# An antibody Fv against human BMP-3, mutation by mutation

The surface this antibody covers on human bone morphogenetic protein 3 is a loop carrying two tryptophans and a glutamate, flanked by a short helix and by strands rich in hydrophobic side chains. Every structure and binding outcome here is computed, and none has been measured.

Target: QWIEPRNCARRYLKVDFADIGWSEWIISPKSFDAYYCSGACQFPMPKSLKPSNHATIQSIVRAVGVVPGIPEPCCVPEKMSSLSILFFDENKNVVLKVYPNMTVESCACR

Starting Fv: VH: QVQLVQSGAEVKKPGASVKVSCKASGYTLYLAVVNWMRQAPGQGLEWMGWILKFLDTTTYADKFQGRVTFTLDTSISTAYMELSRLRSDDTAVYYCARDYRRRDDGKKESIWGQGTLVTVSS VL: DVVMTQSPLSLPVTLGQPASISCRSSQSNDNEYGLTFLHWYLQKPGQSPQLLIYEVSNRASGVPDRFSGSGSGTDFTLKISRVEAEDVGVYYCMQVLYGSPTFGQGTKLEIK

Structure prediction before any mutation:
């Protein structure tokens, strides 16, 4: 039975540090919203899927069918943001460290 | 089956260094908090520190600060502990370990390597 | 620095009888940051340690329900309702304070 695939979009994912074994050293936060990208980048791609020119061309070449085996473009993070993690160092000083690219803000077809 | 397999026993002279390896099978150590412990003969467990490679974060216990270094080679899923300027009281079994939560019951599981005996003698 | 004190250090027990091991920390496991944890391990003869109880009272995967943990603040207890031959070994409590573990001295459980 065929089911229409959903379009590329940002999906919710909460990461709880206890689940991955990081919780015993982190003061804050205890979890964060990481999100992820999933979904189809089907021809024709509307502008809402934020395709690059390369992804648009790849999609067109696939749809025309002249070159076999061309895959659809991929649904991937476009904008990402950092997460600040607060913890105690070995001297019991409070340290705030910023880790880039921890949260997905938007997705795009690339 | 998730396992941590450590390198074999070593005999060292005082002043030398030792590097113990800890290889994971069936998963990556890149995302793990890998702890290192030791246990001198007839003694209790002593924590040495941990490494989390993904965030480039390490912590060394005060006693070992300046003498111990943890590294991880992600390409072969292997963590290393190197202890320098060895003394006779560094004779111990050295362990690597990591914790995680099992998916099927949500309970914590702790996985330890089999231990590596390091003997420091003149 | 944290000091973890276990008692007794040696515990001979008759098979089928209960056993109780006490652990006291020099620092409270209760704090405003919630970053203090208490665990129990068993090291059977010739083996690596294995986790028994995590976060005071939760049994680790595969641990029989005859093992239980309790306590708060600075005082914690591990109980075995009926000791079996396979329970022989050294029991360690361990407090994680701000990401840094400290083990107790160990309690050696033996069958009389």
């Amino acid at each position: 039975q065929w089911i229409e695939p959903r379009n590329c979009a940002r999906r919710y994912l909460k990461v709880d540090f206890a689940d991955i074994g990081w919780s015993e050293w982190i003061i804050s936060p205890k979890s964060f919203d990481a999100y992820y990208c999933s979904g189809a980048c089907q021809f024709p791609m509307p502008k809402s899927l934020k395709p690059s020119n390369h992804a648009t061309i790849q999609s067109i070449v696939r749809a025309v069918g002249v070159v076999p085996g061309i895959p659809e473009p991929c649904c991937v993070p476009e904008k990402m943001s950092s997460l600040s993690i607060l913890f105690f160092d070995e001297n019991k000083n409070v340290v705030l460290k910023v880790y880039p690219n921890m949260t997905v803000e938007s997705c795009a077809c690339r | 089956q998730v396992q941590l397999v450590q390198s074999g026993a070593e005999v060292k002279k005082p002043g030398a260094s030792v590097k113990v390896s800890c290889k994971a099978s069936g998963y990556t150590l890149y995302l793990a908090v890998v702890n290192w412990m030791r246990q001198a003969p007839g003694q209790g467990l002593e924590w040495m520190g941990w490494i989390l490679k993904f965030l480039d974060t390490t912590t060394y216990a005060d006693k070992f600060q300046g003498r111990v270094t943890f590294t991880l080679d992600t390409s072969i899923s292997t963590a290393y502990m190197e202890l320098s300027r060895l003394r006779s009281d560094d004779t111990a079994v050295y362990y690597c370990a990591r914790d995680y939560r099992r998916r099927d019951d949500g309970k914590k599981e702790s996985i330890w390597g089999q231990g590596t005996l390091v003997t420091v003698s003149s | 620095d944290v000091v973890m004190t276990q008692s007794p250090l040696s515990l001979p027990v008759t098979l089928g009888q209960p056993a109780s091991i006490s652990c006291r920390s020099s620092q409270s496991n209760d704090n405003e940051y919630g970053l203090t944890f208490l665990h129990w391990y068993l090291q059977k003869p010739g083996q690596s340690p294995q986790l028994l109880i995590y976060e005071v009272s939760n049994r680790a995967s595969g641990v029989p329900d005859r093992f239980s943990g309790s306590g708060s603040g600075t005082d914690f207890t591990l109980k075995i309702s009926r000791v079996e031959a396979e329970d022989v070994g050294v029991y360690y409590c361990m407090q994680v304070l701000y990401g840094s573990p400290t083990f107790g001295q160990g309690t050696k459980l033996e069958i009389k």

Numbering runs sequentially along each chain. Antibody residues are marked heavy or light, and unmarked residues belong to the target.

At the start, the heavy chain's second CDR loop lies over W22 and W25, while the light chain surrounds E24 and reaches I27 and F88. E24 pairs with heavy K108 and light H39, but also sits near two acids, heavy D99 and light E55. Each mutant is built on and compared with the best design so far, the baseline.

## Mutant 1

Heavy W50Y/L52Y comes with light G34W. Both heavy residues rest on W25, heavy L52 also meets W22, and the glycine has no stable contact. Predicted affinity falls sharply. No reliable pose emerges, so the cause cannot be located.

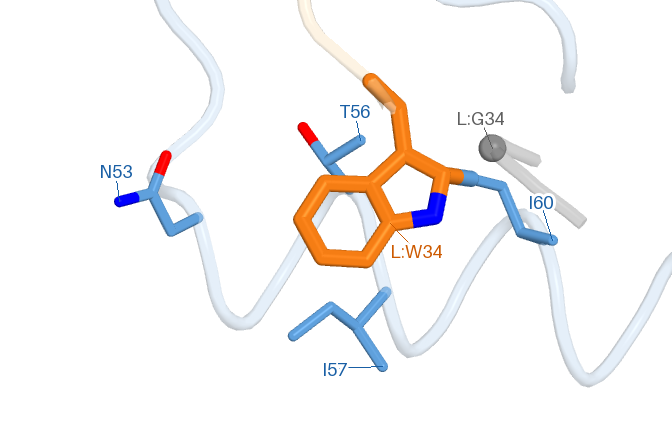
Light G34W near target N53, T56, I57 and I60, with the old binder overlaid on the new pose, the old residue gray, the new orange and the target blue. These views use one predicted model apiece and draw its polar contacts as dashes; the text goes by what most predictions agree on, which may be fewer bonds.

## Mutant 2

Heavy L55W replaces a leucine lying against W22, W25 and Y99, and light H39L/G99K changes two hydrogen-bond partners of E24. The set is predicted to impair binding severely. The pose is uncertain, though leucine cannot reproduce the histidine's bond, which may contribute.

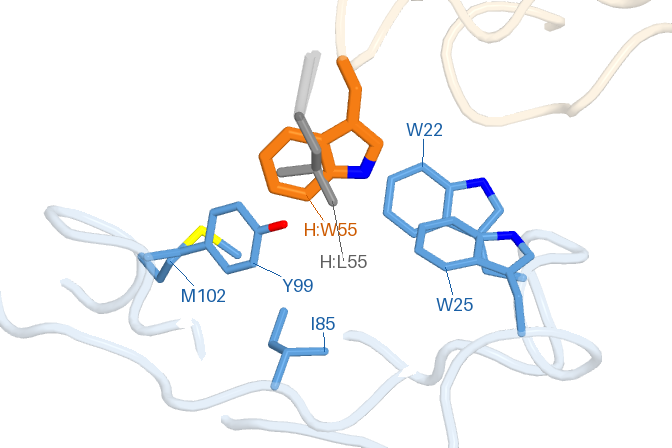
Heavy L55W with target W22, W25, I85, Y99 and M102.

## Mutant 3

Heavy L52Q alters a contact with both tryptophans, while light F37Y/V96I alters two residues against E24. Predicted affinity falls, and the model cannot place the Fv with confidence. A polar amide may be a poor substitute for leucine beside two indole rings.

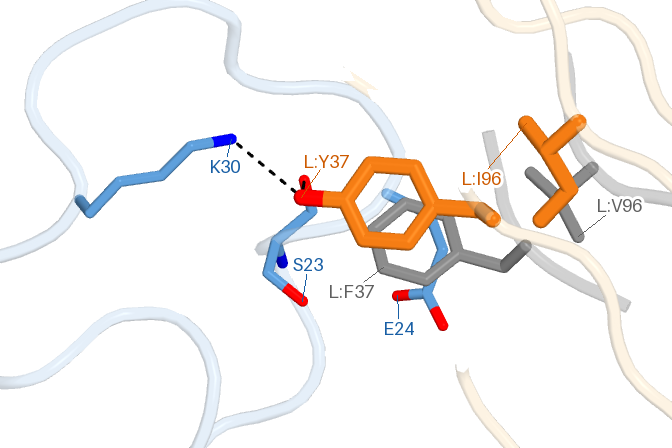
Light F37Y/V96I with target S23, E24 and K30.

## Mutant 4

Heavy R101K changes the arginine lying on D19, and light H39N the histidine bonded to E24. Together they are predicted to impair binding greatly. Asparagine may be too short to reach the glutamate, but there is no dependable pose to check.

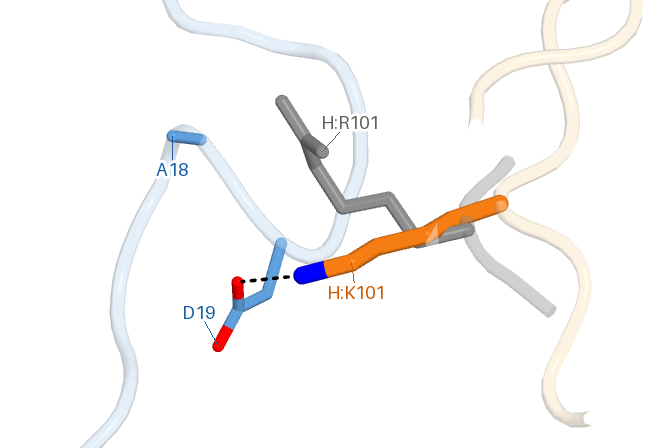
Heavy R101K with target A18 and D19.

## Mutant 5

Heavy L55V shortens the contact with W22, W25 and Y99. In light Y33F/F37K, the first ring covers I27 and F88, and the second E24. Predicted affinity falls steeply. Lost hydrophobic packing is plausible, although the pose is unresolved.

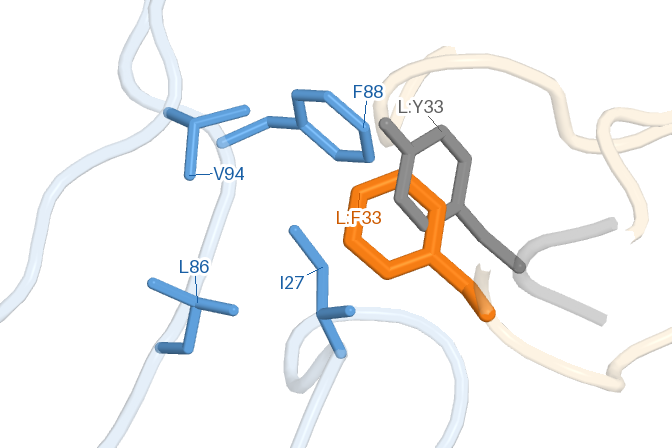
Light Y33F with target I27, L86, F88 and V94.

## Mutant 6

Heavy L31V, where the backbone bonds to W22, accompanies light V96H/Y98F, where the side chains meet E24 and F88 respectively. This is predicted to impair binding.

The W22 bond survives, the histidine bonds to the E24 backbone, and the phenylalanine spreads over E24 through I27, F87 and F88. Heavy L52 and heavy L55 leave W25. These contacts do not readily explain the decline.

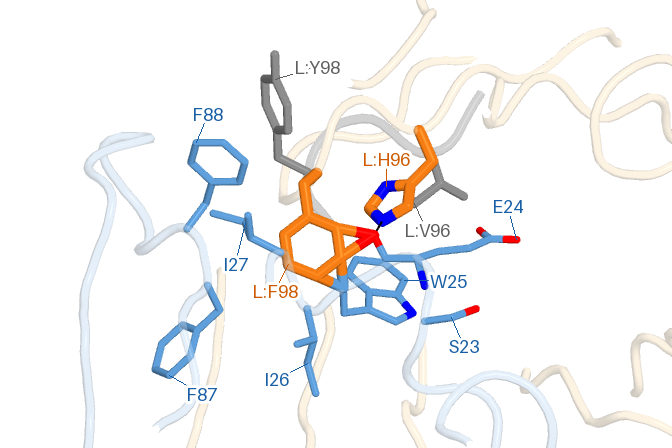
Light V96H/Y98F with target S23 through I27, F87 and F88.

## Mutant 7

Heavy L52F enlarges the residue on both tryptophans. Light L35R/F37Y replaces a leucine touching W25, I26, I27 and F88, along with the ring on E24. Predicted affinity falls, with no settled pose. The leucine's hydrophobic patch may tolerate a charge poorly.

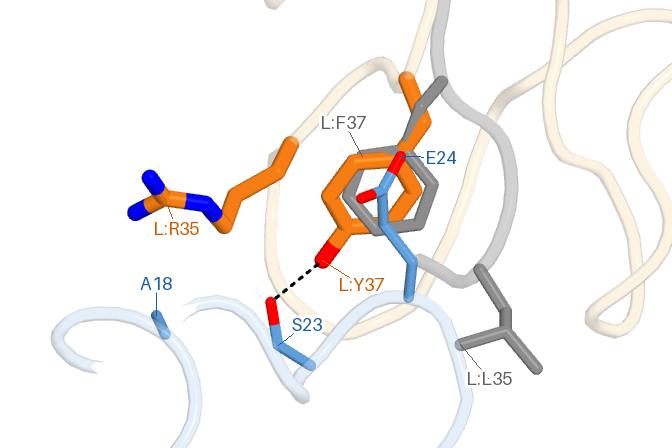
Light L35R/F37Y near target A18, S23 and E24, with the old binder overlaid on the new pose.

## Mutant 8

Light F37Y/S100R adds a hydroxyl to the ring on E24 and replaces a serine with no regular partner. Predicted affinity rises slightly, making this the baseline.

The tyrosine stays on E24 and hydrogen-bonds to K30, while the arginine reaches the E90 backbone. Either bond could supply the gain. The losses in mutants 3 and 7 now seem more likely to stem from the tyrosine's companions.

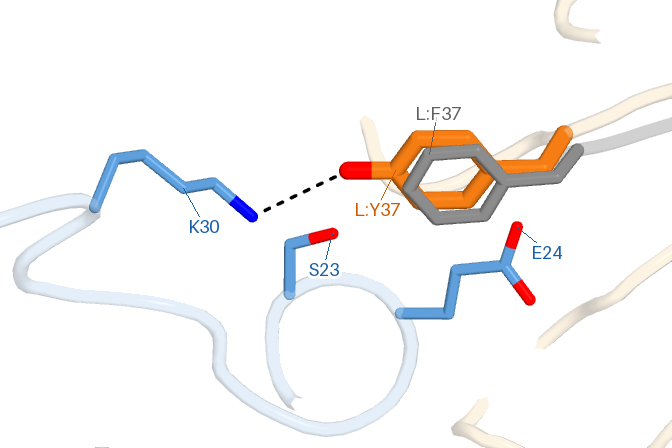
Light F37Y with target S23, E24 and K30.

## Mutant 9

Heavy Y100G removes a ring that grazes D19. Light G99S/P101K replaces a glycine now only brushing E24 and W25, and a proline without a stable contact. Predicted affinity is essentially unchanged, so the baseline stands.

The serine bonds to the backbone of E24 and W25. The lysine forms a salt bridge with E24 as heavy K108 loses its own, so gains and losses may cancel.

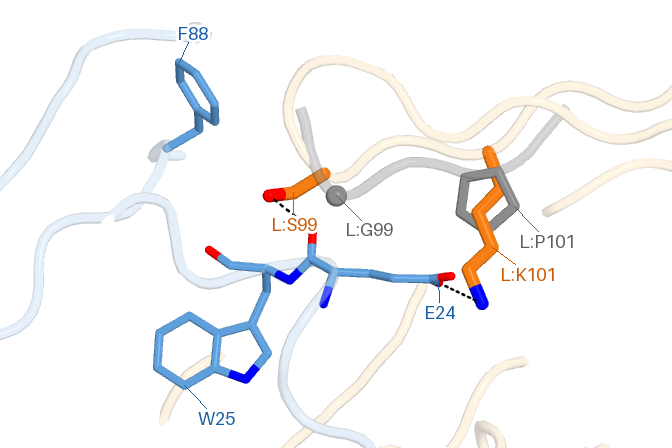
Light G99S/P101K with target E24, W25 and F88.

## Mutant 10

In light N31Y/V96I/G99S, the asparagine has no consistent contact, the valine meets E24, and the glycine skims E24 and W25. The trio is predicted to improve binding and is carried forward.

The isoleucine extends to W25, and the serine lies against W25 and bonds to its backbone. Heavy V33 and heavy N35 take over that tryptophan from heavy L52 and heavy L55. A better seat for W25 is a plausible reason, as the new tyrosine finds no lasting partner.

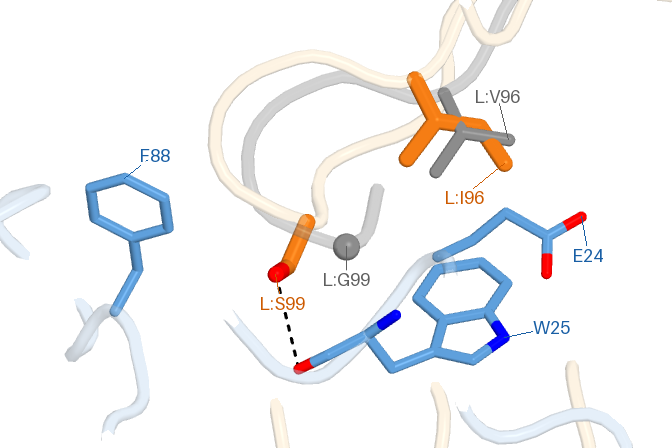
Light V96I/G99S with target E24, W25 and F88.

## Mutant 11

Light Y37F/S99G/R100S reverts three residues that, in this baseline, lie on E24, bond to W25 and form a salt bridge with E90. Predicted affinity falls sharply.

Phenylalanine still covers E24, but the W25 bond and the salt bridge vanish. Those two losses are the likeliest causes, though this mutant cannot separate them.

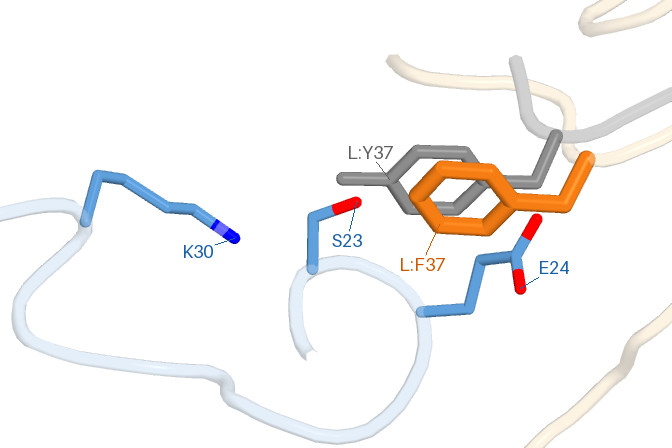
Light Y37F with target S23, E24 and K30.

## Mutant 12

Heavy L31I/L52M/L55F changes three leucines that contact W22, the last also touching I85, F87 and Y99. The mutations are predicted to impair binding.

All three positions keep their contacts, and the phenylalanine adds I26 and M102. Elsewhere, heavy R101 loses its backbone bond and salt bridge to D19, which may outweigh the extra packing.

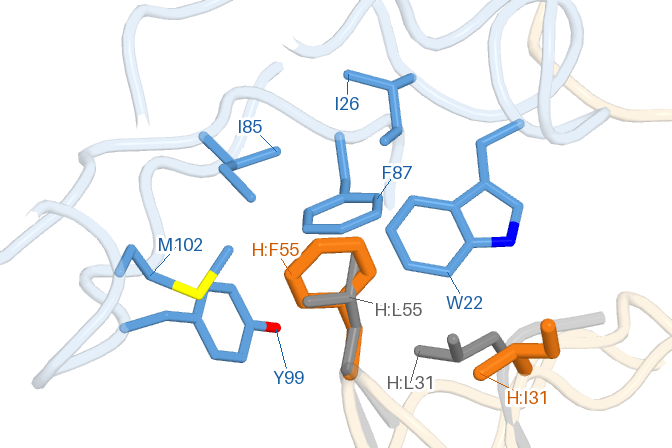
Heavy L31I/L55F with target W22, I26, I85, F87, Y99 and M102.

## Mutant 13

Heavy R98V and light R100Y replace two arginines, one grazing I20 and the other paired with E90. Predicted affinity falls.

Neither new residue holds a contact, and heavy R101 loses its salt bridge to D19. The loss of two charge pairs is a reasonable explanation.

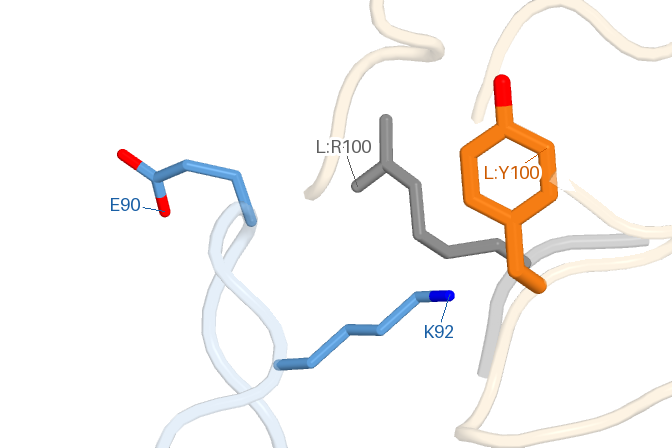
Light R100Y with target E90 and K92.

## Mutant 14

Light Y37F/I96V trims two residues on E24, the second also touching W25. Predicted affinity holds about level, and the baseline is kept.

Both smaller residues retain that packing, suggesting that the hydroxyl and methyl matter little here. Heavy R101 again loses its bonds to D19, so that loss need not be costly, which weakens the explanations for mutants 12 and 13.

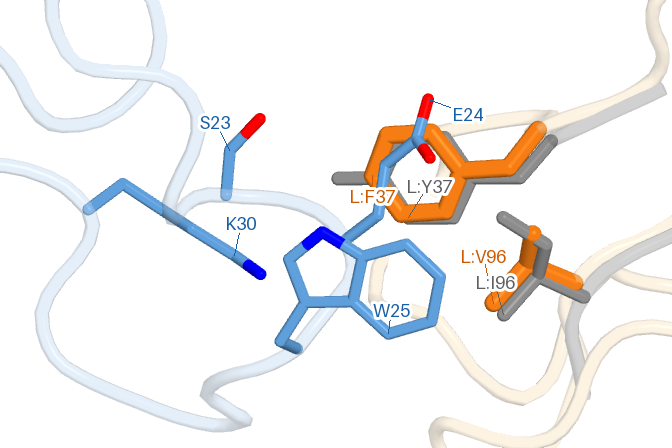
Light Y37F/I96V with target S23, E24, W25 and K30.

## Mutant 15

Heavy T57I/D99T/Y100G replaces a threonine that meets F87 and bonds to K97, the aspartate near E24, and the tyrosine grazing D19. Predicted affinity rises, and all three join the baseline.

The isoleucine keeps F87 without the K97 bond, while the other two barely reach the target. Heavy R102 takes over D19 from heavy R101. Relief of charge repulsion at E24 probably helps, and glycine may let the loop resettle, though it brought no net gain in mutant 9.

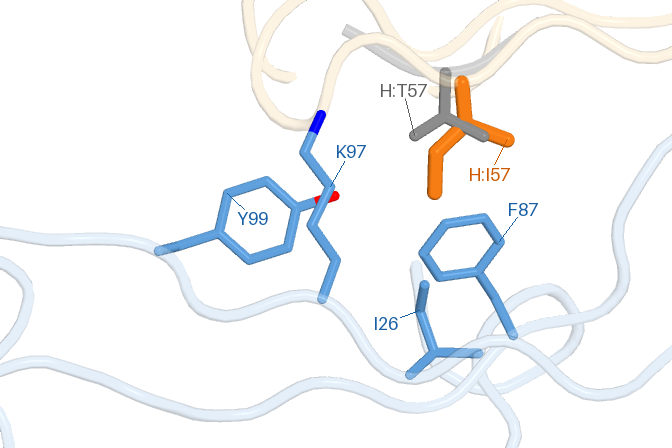
Heavy T57I with target I26, F87, K97 and Y99.

## Mutant 16

Heavy T58Q/G100Y changes a threonine brushing E90 and a glycine brushing A18 and G21, while light I96V shortens the contact with E24 and W25. The combination is predicted to impair binding.

The glutamine remains marginal, the tyrosine has no stable partner, and the valine keeps only W25. Heavy R102 releases D19, perhaps because the ring disfavors the baseline's loop shape.

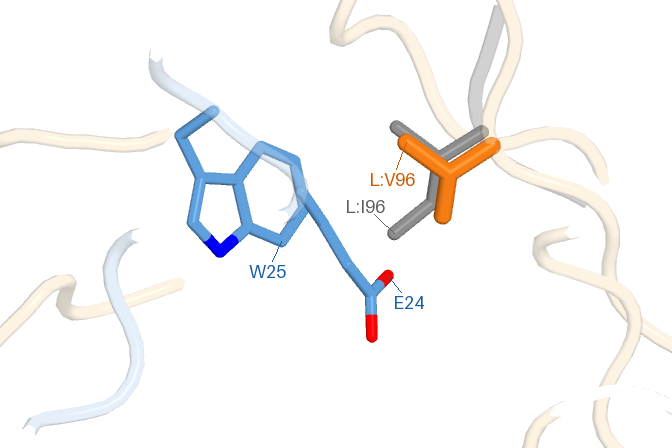
Light I96V with target E24 and W25.

## Mutant 17

Heavy L52Q/T99N/G100L replaces the leucine on W22 and two residues that skim the target around G21. Predicted affinity falls a long way.

Although the new leucine's backbone bonds to E24, the glutamine scarcely reaches either tryptophan, and heavy V33 and heavy N35 come off W25. Loosened packing around both indoles is the likely cost.

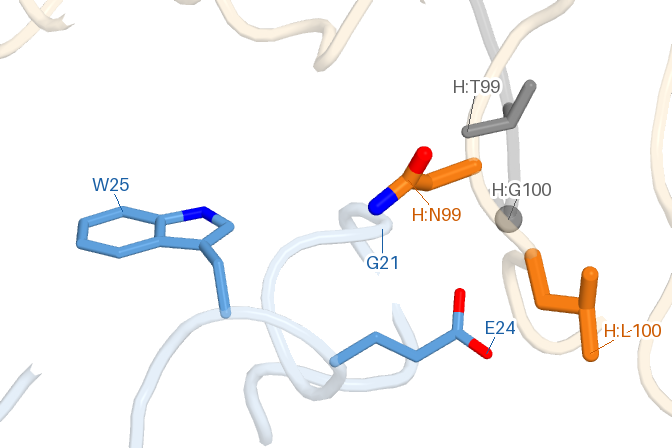
Heavy T99N/G100L with target G21, E24 and W25.

## Mutant 18

Heavy I57R changes the contact with F87, and light I96V/S99G reverts two residues holding W25. There is little change in predicted affinity, and the baseline stays.

Both light positions loosen from W25, but the arginine spans F87 and W25, and heavy L52 and heavy L55 return to that tryptophan. One arrangement seems to compensate for the other.

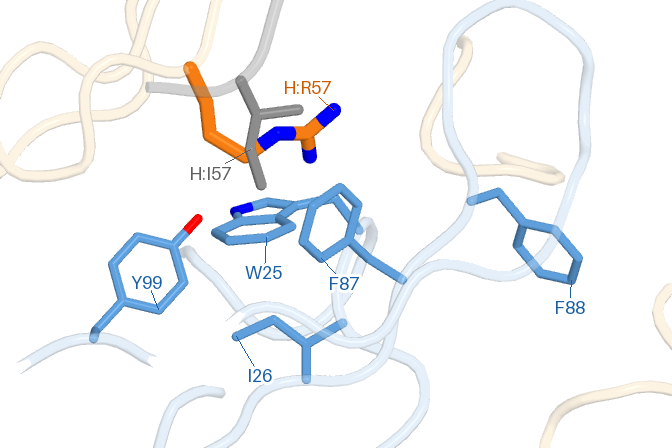
Heavy I57R with target W25, I26, F87, F88 and Y99.

## The best design and what the target favors

Mutant 15 is the best overall, with predicted affinity far above the start. It carries heavy T57I/D99T/Y100G and light N31Y/F37Y/V96I/G99S/S100R.

Final Fv: VH: QVQLVQSGAEVKKPGASVKVSCKASGYTLYLAVVNWMRQAPGQGLEWMGWILKFLDITTYADKFQGRVTFTLDTSISTAYMELSRLRSDDTAVYYCARTGRRRDDGKKESIWGQGTLVTVSS VL: DVVMTQSPLSLPVTLGQPASISCRSSQSNDYEYGLTYLHWYLQKPGQSPQLLIYEVSNRASGVPDRFSGSGSGTDFTLKISRVEAEDVGVYYCMQILYSRPTFGQGTKLEIK

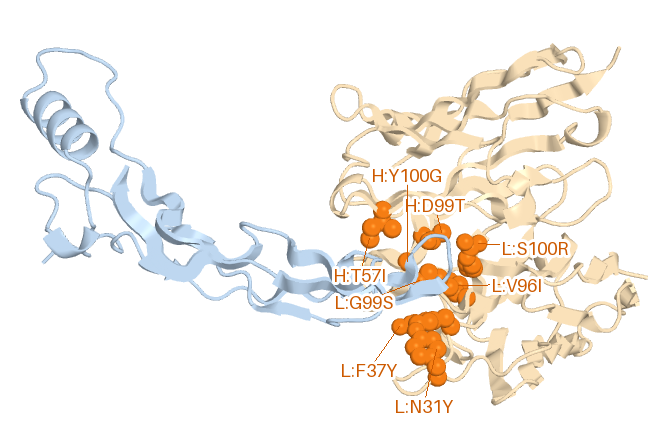
The final complex, with the target pale blue, the binder pale orange and side chains that differ from the start as orange spheres.

No mutation is tested alone, so preferences at single positions are inferences. The predictions favor close, mostly hydrophobic packing around both tryptophans. Heavy L52, heavy F54 and heavy L55 cover W22, while heavy V33, heavy N35, heavy W50 and light I96 enclose W25. Light S99 adds a bond to the W25 backbone, though other packing can apparently replace it.

Around E24, they favor histidine at light 39, an aromatic ring at light 37 and neutral threonine in place of the acid at heavy 99, with glycine beside it at heavy 100. At the edges, they favor arginines facing D19 and E90, supplied by heavy R102 and light R100.

They argue against replacing the leucines at heavy 52 and heavy 55, the histidine at light 39 or the arginine at light 100. Every mutant that does so loses predicted affinity, even when a larger side chain touches more of the target.